# A minibinder for a Paracoccaceae HD superfamily hydrolase

The binder covered a mostly helical surface of an HD superfamily hydrolase from Paracoccaceae. This surface ran from a small hydrophobic patch, past an exposed glutamate and tyrosine, to a group of arginines with acidic residues nearby.

Target sequence: MGIPFHTTQGTIDLTALRSSDVRADVVADGLSKINRFNGRTPEPWSVAAHSVLVSQLCPPELAAWGLLHDAHEVFLGDLTTPAVRLLKFPMVPVSAETIAYAVRRAKIDLDRQIARFWGVEKAAFEDQLLLADRAALDAELYVFLNVPFQTTDRDHADLVSRATRMIYERPSLTTWQNARAYWLEAAETLSHSGQLRLPA

Starting binder sequence: SKFLADWDRSNVKFLLDFFQKVLGYVQKGKKKNDQRIGNSANIFLAPIYRDFGMKKDGKLNFDEQIKALRMFIRIVEAKLRKIEAQ

The predicted pose of the binder on its target:
């Protein structure tokens, strides 16, 4: 018995994904309608928009996984760090840490299946992905939520500046329709360059 | 079967930090004889043993929990060193 997940294209078993469950249109549709920060930005800012940003901040060899690194959220949603902390807060410490483990295990299992279907090797140099993801987060917090950013790391500051400019130069990314289109265009470009395969 | 075989560095490091935190809590629980900690650790460790392909023989007392967590930490540390040597 699996874990049924109902979609407009039918019911998915979350314990045994098929390539058709993670087609480019499915992922783009889902990620473009899931907003970062639980939707608490002035304009919508989707996981799809964020994923495009991270993909473009990464070195070229990491761009494919940058685009896909949050694709598991079409199934899990964007469970924020404060939300996880809130769940843990009233618990006995060992039980609280079990929550964090359960969340990470689900992401790891989904990421393995998504990477396999999309033909993406998870990068040996994941530190650069983490740096790009952090720079995107810092830029988003600055632009949308007025959280000041300061660092003594010049390379990090440069990445945040690049991310900030990309957000300002692409105001159309604040609609789900355009975020979806940008994400699909990025996926197609990476497919043509052989960095990923589009699942059938 | 190798549970960690295809885990990347950040996920292996997360698991190491996780086991180190749990070990600390169990050590404090032992010092205070806090049965809520002991009961939680027994519940938590069962799926960990299964994930690593190992058999857990019933309930573990605090000393057995600490020994198990130290063993899992050593396994994870070895994996992390292997990844970082590449």
């Amino acid at each position: 018995m699996g874990i049924p997940f109902h979609t407009t294209q039918g019911t998915i078993d979350l314990t045994a994904l098929r390539s058709s469950d993670v087609r480019a249109d499915v992922v783009a549709d889902g990620l473009s309608k899931i907003n970062r920060f639980n939707g608490r930005t002035p304009e919508p800012w989707s996981v799809a928009a964020h994923s495009v940003l991270v993909s473009q901040l990464c070195p070229p060899e990491l761009a494919a996984w940058g685009l896909l690194h949050d694709a598991h959220e079409v199934f899990l949603g964007d469970l924020t760090t404060p939300a996880v902390r809130l769940l843990k807060f009233p618990m006995v410490p060992v039980s609280a840490e079990t929550i964090a483990y359960a969340v990470r295990r689900a992401k790891i299992d989904l990421d393995r299946q998504i990477a396999r279907f999309w033909g993406v090797e998870k990068a040996a140099f994941e530190d650069q992905l983490l740096l790009a993801d952090r720079a995107a987060l810092d830029a988003e917090l600055y632009v949308f939520l007025n959280v000041p950013f300061q660092t003594t790391d010049r390379d990090h500051a440069d990445l945040v500046s690049r991310a900030t400019r990309m957000i300002y130069e692409r105001p159309s990314l604040t609609t789900w329709q355009n975020a979806r289109a940008y994400w699909l265009e990025a996926a197609e470009t990476l497919s043509h360059s052989g960095q990923l395969r589009l699942p059938a | 079967s190798k549970f960690l075989a295809d885990w990347d560095r950040s996920n292996v490091k997360f698991l190491l930090d996780f086991f180190q935190k749990v070990l600390g809590y169990v050590q404090k629980g032992k010092k205070k004889n806090d049965q809520r900690i002991g009961n939680s650790a027994n519940i938590f460790l069962a799926p960990i043993y299964r994930d690593f392909g190992m058999k857990k023989d019933g309930k573990l007392n605090f000393d057995e929990q600490i020994k198990a967590l130290r063993m899992f930490i050593r396994i994870v540390e070895a994996k992390l060193r292997k990844i970082e040597a590449q």

All structures and binding outcomes here were computed rather than measured. The 86-residue binder met the target through its N-terminal loop and first two helices. Each mutant was made from, and compared with, the best design so far, called the template.

## 1. F3D

With F3D, predicted binding held steady. Phe3, in the binder's N-terminal loop, had rested against target Arg105, whereas aspartate found no lasting partner despite its complementary charge. The ring's contact appeared dispensable, but the template stayed unchanged.

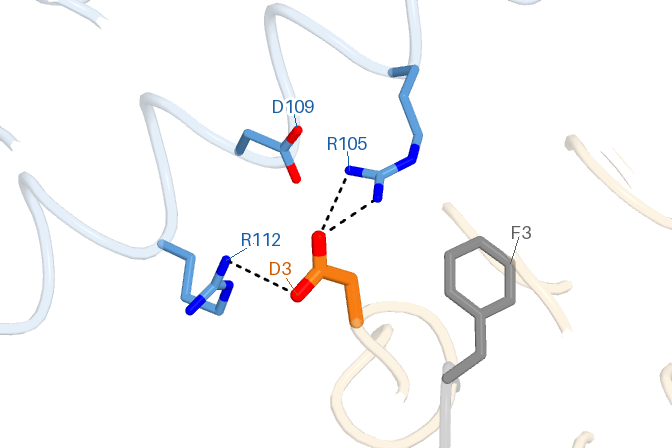
F3D near target Arg105, Asp109 and Arg112, with the old binder laid onto the new pose, the old side chain in gray, the new one in orange and target residues in blue. Dashes in these pictures mark polar contacts in a single prediction; some don't hold up in repeat predictions, and the text doesn't count them.

## 2. V22H

The next mutant carried V22H, which greatly worsened predicted binding. Val22 in binder helix 1 had sat against target Val94 and Glu97, and with histidine the binder could not be placed reliably. A larger, more polar ring probably fitted poorly beside Val94, and valine was kept.

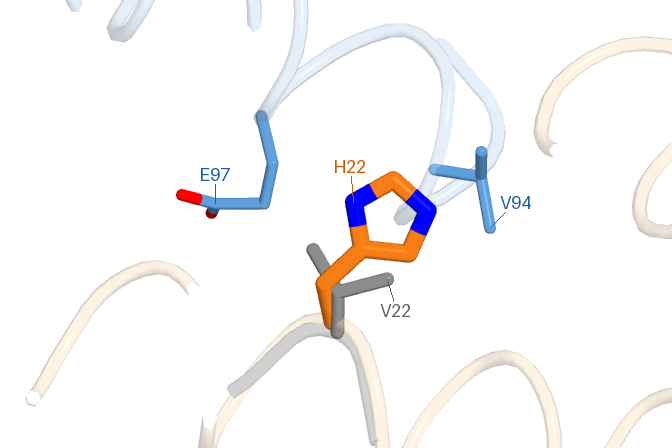
V22H with target Val94 and Glu97.

## 3. R9K

When R9K was introduced, modelled binding improved. Arg9 in binder helix 1 had made a backbone hydrogen bond to target Glu126 and a salt bridge with target Asp127. Lysine preserved the positive charge but held no consistent contact in this model, so the contacts did not explain the gain. This mutant became the template.

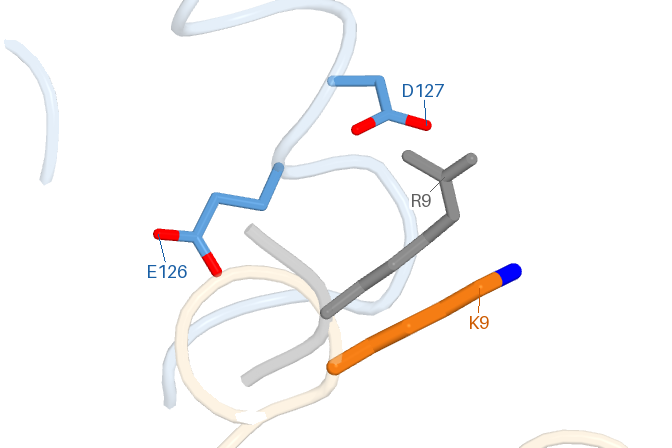
R9K with target Glu126 and Asp127.

## 4. A41K

The takeaway for A41K was that predicted binding deteriorated sharply. Ala41 in binder helix 2 had only grazed target Val94, and the mutant gave no trustworthy bound structure. A long, charged side chain may have lacked room beside this hydrophobic patch. Alanine stayed.

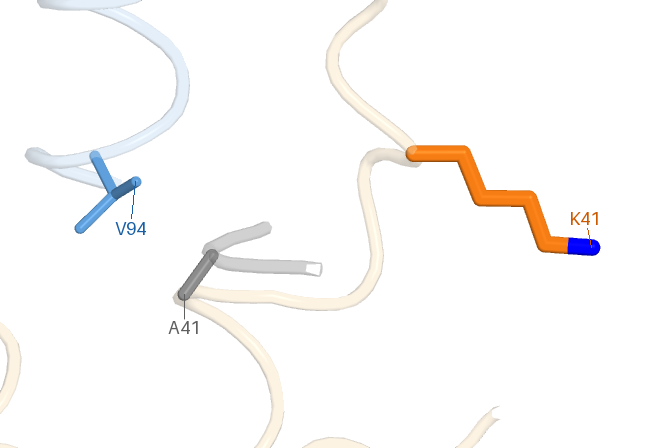
A41K near target Val94, with the mutant laid onto the earlier design's pose.

## 5. D6W

Once D6W was introduced, the design became a much weaker binder in the prediction. Asp6 in the binder's N-terminal loop had lain against target Arg112 and formed a salt bridge with it. The mutant's placement was uncertain, leaving the lost charge and the added bulk as possible causes. The substitution was dropped.

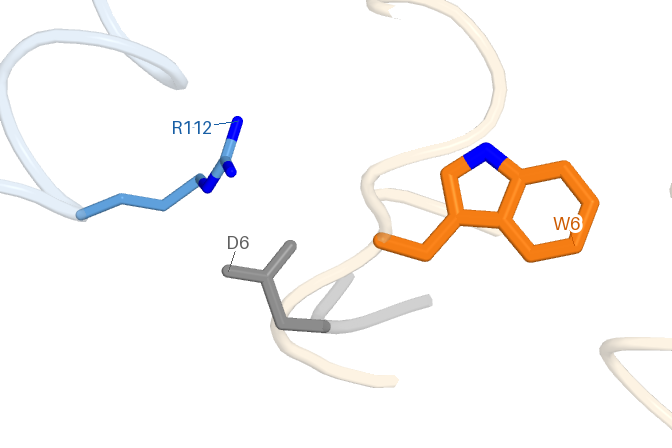
D6W near target Arg112, with the mutant laid onto the earlier design's pose.

## 6. F3L

With F3L, computed binding weakened. Leucine touched target Arg105 as phenylalanine had, while binder Trp7 lost its contact with that arginine and binder Phe44 gained one with target Glu97. Since aspartate had been tolerated here on the earlier template, a disturbance of the loop around Trp7 seemed a likelier cause than loss of the ring. The binder kept Phe3.

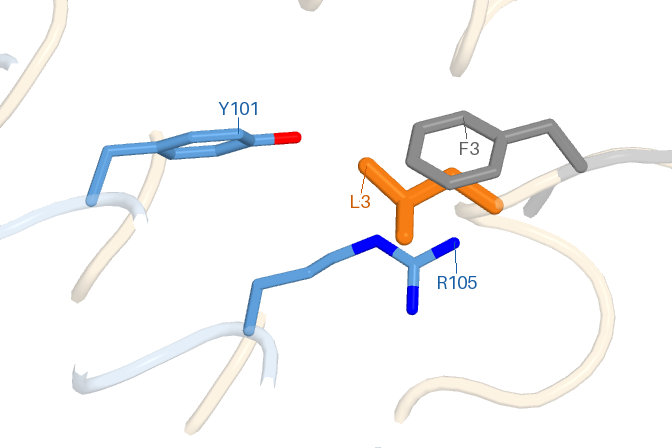
F3L with target Tyr101 and Arg105.

## 7. S40A

Next came S40A, which left predicted binding about the same. Ser40 in binder helix 2 had touched target Val94 and hydrogen-bonded to target Ser95. Alanine, lacking the hydroxyl, kept only the Val94 contact, suggesting that the hydrogen bond contributed little. The template did not change.

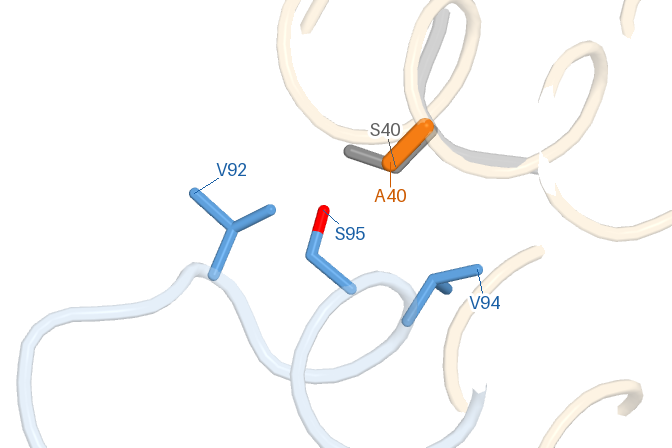
S40A with target Val92, Val94 and Ser95.

## 8. L15W

When L15W was introduced, modelled binding weakened greatly. Leu15 in binder helix 1 had leaned on target Tyr101, and tryptophan also reached target Arg104 and Ile108. Target Arg105 gained packing from binder Asp51 but lost it from binder Trp7. The large indole may have crowded its neighbours despite its wider reach. Leucine was retained.

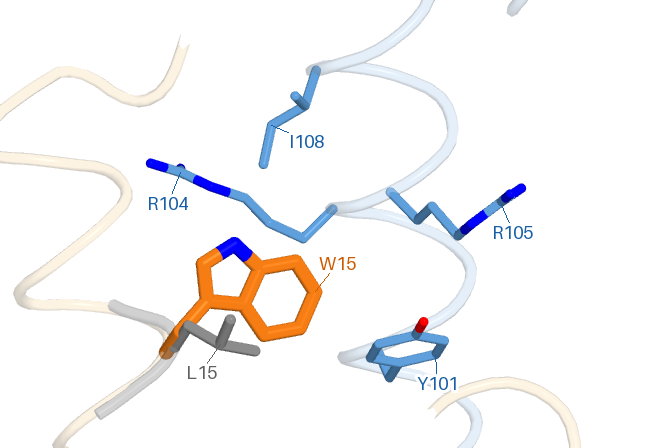
L15W with target Tyr101, Arg104, Arg105 and Ile108.

## 9. I37V

For I37V, the takeaway was that predicted binding held steady. Ile37 in binder helix 2 had nestled against target Val92 and Val94, which the shorter valine only brushed. Close packing seemed unnecessary at this edge of the patch. The substitution was not carried forward.

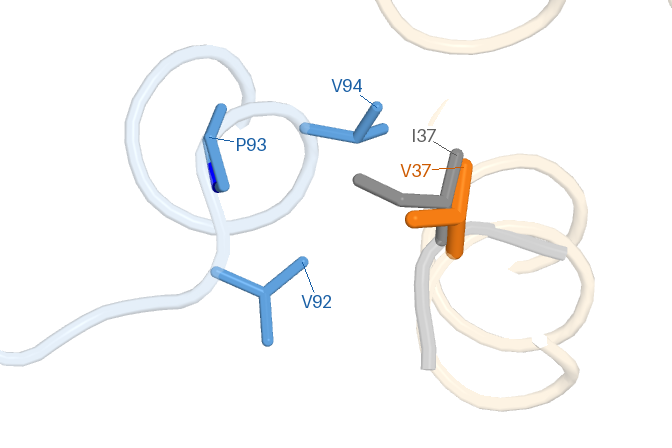
I37V with target Val92, Pro93 and Val94.

## 10. D8Y

Once D8Y was in place, the design was expected to bind more weakly. Asp8 in the binder's N-terminal loop had formed a salt bridge with target Lys122 while lying against the like-charged target Glu126. Tyrosine merely rested against Lys122. Losing the bridge or accommodating a ring may have outweighed any relief from repulsion, and aspartate stayed.

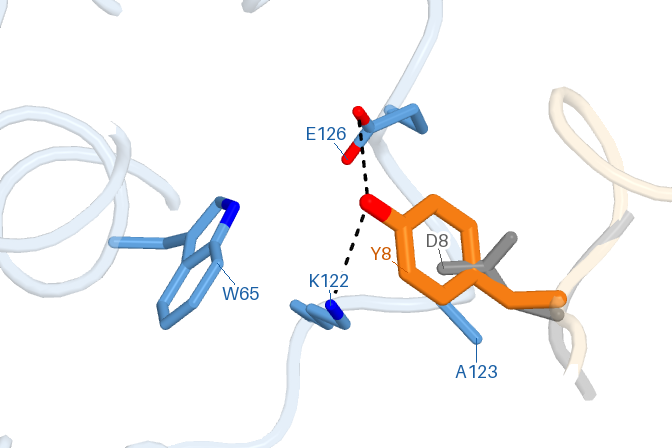
D8Y with target Trp65, Lys122, Ala123 and Glu126.

## 11. F18K

With F18K, predicted binding improved greatly. Phe18 in binder helix 1 had lain against target Glu97 and Tyr101. Lysine instead ran alongside target Glu97 and Ala100 and formed a salt bridge with the glutamate. It probably suited this spot because its aliphatic stem preserved packing while its amine answered a charge that phenylalanine could not.

Nearby, binder Phe14 gained contacts with target Ala100 and Tyr101, and binder Phe44 with target Glu97. Binder Asp8 lost its salt bridge to target Lys122, and binder Tyr25 and Ile37 parted from target Glu97 and Val92, respectively. This mutant, which also carried R9K, became the template.

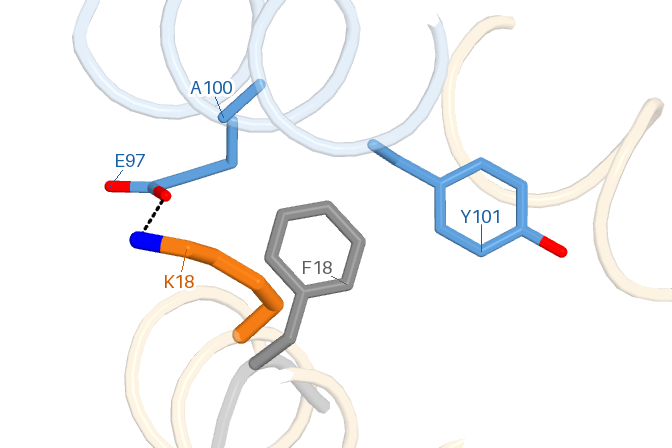
F18K with target Glu97, Ala100 and Tyr101.

## 12. P47I

The following mutant carried P47I, which left computed binding essentially alone. Pro47 in binder helix 2 had skimmed target Tyr101, and isoleucine met the ring more fully. Target Glu97 meanwhile exchanged its contact with binder Phe44 for one with binder Tyr25. The extra hydrophobic contact brought no evident benefit, and proline remained.

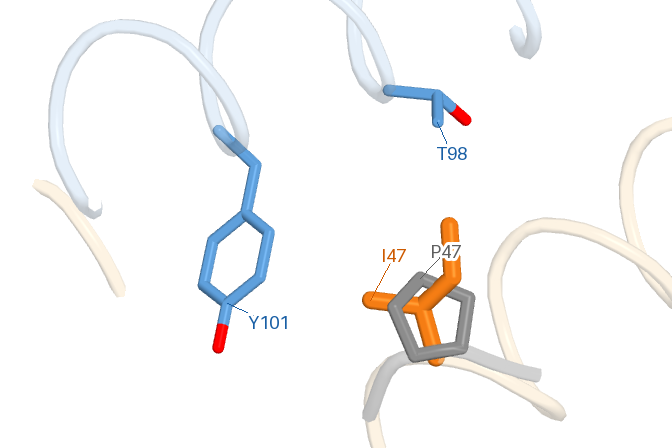
P47I with target Thr98 and Tyr101.

## 13. N61S

When N61S was introduced, predicted binding stayed about the same. Neither polar side chain engaged the target consistently from this binder loop. The salt bridge between binder Asp8 and target Lys122 returned, suggesting that it counted for little in this background. The template was unchanged.

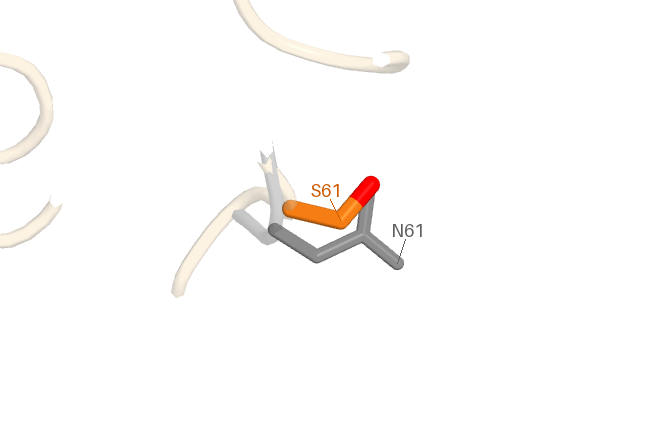
N61S, with no target residue close enough to be drawn.

## 14. I48T

The takeaway for I48T was that modelled binding deteriorated. Ile48 in binder helix 2 had pressed against target Tyr101, which threonine scarcely reached. Binder Phe44 shifted from target Val94 and Glu97 to Tyr101, while binder Tyr25 and Ile37 regained target Glu97 and Val92, respectively. The smaller, polar side chain probably covered the tyrosine less well, and isoleucine was kept.

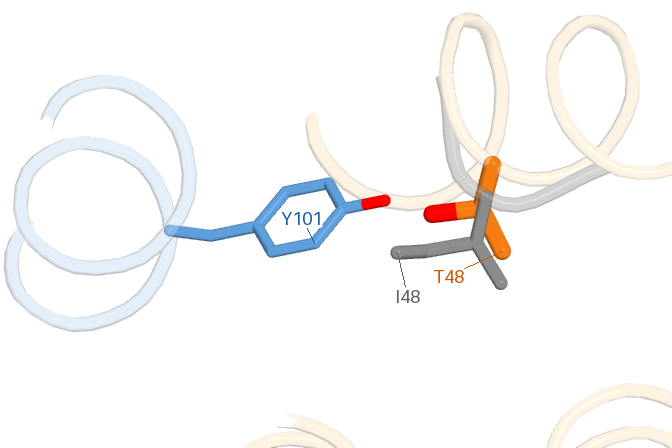
I48T with target Tyr101.

## 15. I43A

Once I43A was introduced, the binder was predicted to be neither tighter nor weaker. Ile43 in binder helix 2 had made no persistent contact, and alanine only just reached target Thr98. The larger side chain appeared to add little to the interface. The substitution was not adopted.

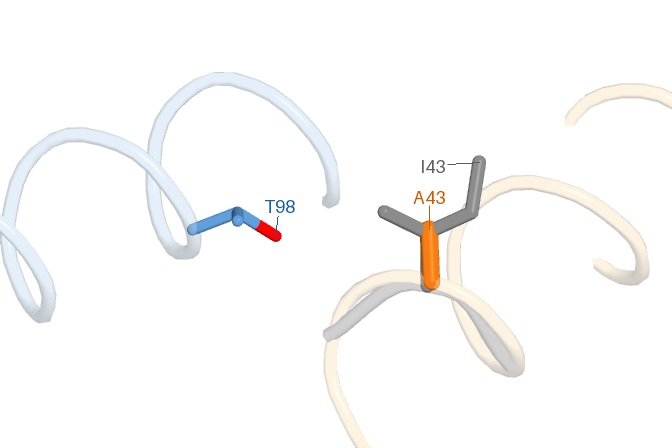
I43A with target Thr98.

## The final design

The best design was mutant 11, which combined R9K and F18K and was predicted to bind far better than the start.

Final binder sequence: SKFLADWDKSNVKFLLDKFQKVLGYVQKGKKKNDQRIGNSANIFLAPIYRDFGMKKDGKLNFDEQIKALRMFIRIVEAKLRKIEAQ

Its interface was modelled with confidence. In this model, binder Lys9 did form a salt bridge with target Asp127, and binder Lys21 joined Lys18 against target Glu97. The starting contacts of binder Asp6 with target Arg112 and binder Ser40 with target Ser95 were absent.

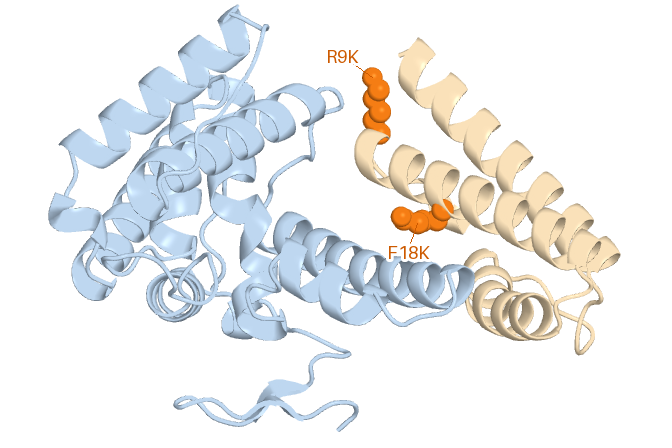
The whole final complex, with the target in pale blue, the binder in pale orange and the R9K and F18K side chains as orange spheres.

## What this target wanted from a binder

The predictions favored hydrophobic cover over two target residues. Binder Phe14, Leu15 and Ile48 surrounded target Tyr101, while binder Val22, Tyr25, Ile37 and Phe44 gathered around target Val94. Between these patches, the largest gain came from lysine at binder position 18, facing target Glu97. Lysine was also preferred to arginine at binder position 9, for unclear reasons. Binder Trp7, Asn11 and Asp51 supplied aromatic, hydrogen-bonding and acidic partners around target Arg104 and Arg105, although none was varied.

The predictions disfavored histidine at binder position 22, lysine at 41, tryptophan at 15 and threonine at 48, suggesting that these sites needed nonpolar side chains near their original size. They also disfavored aromatic replacements for binder Asp6 and Asp8, and leucine at position 3. Binder positions 37, 40, 43, 47 and 61 tolerated the substitutions tried, with no predicted gain.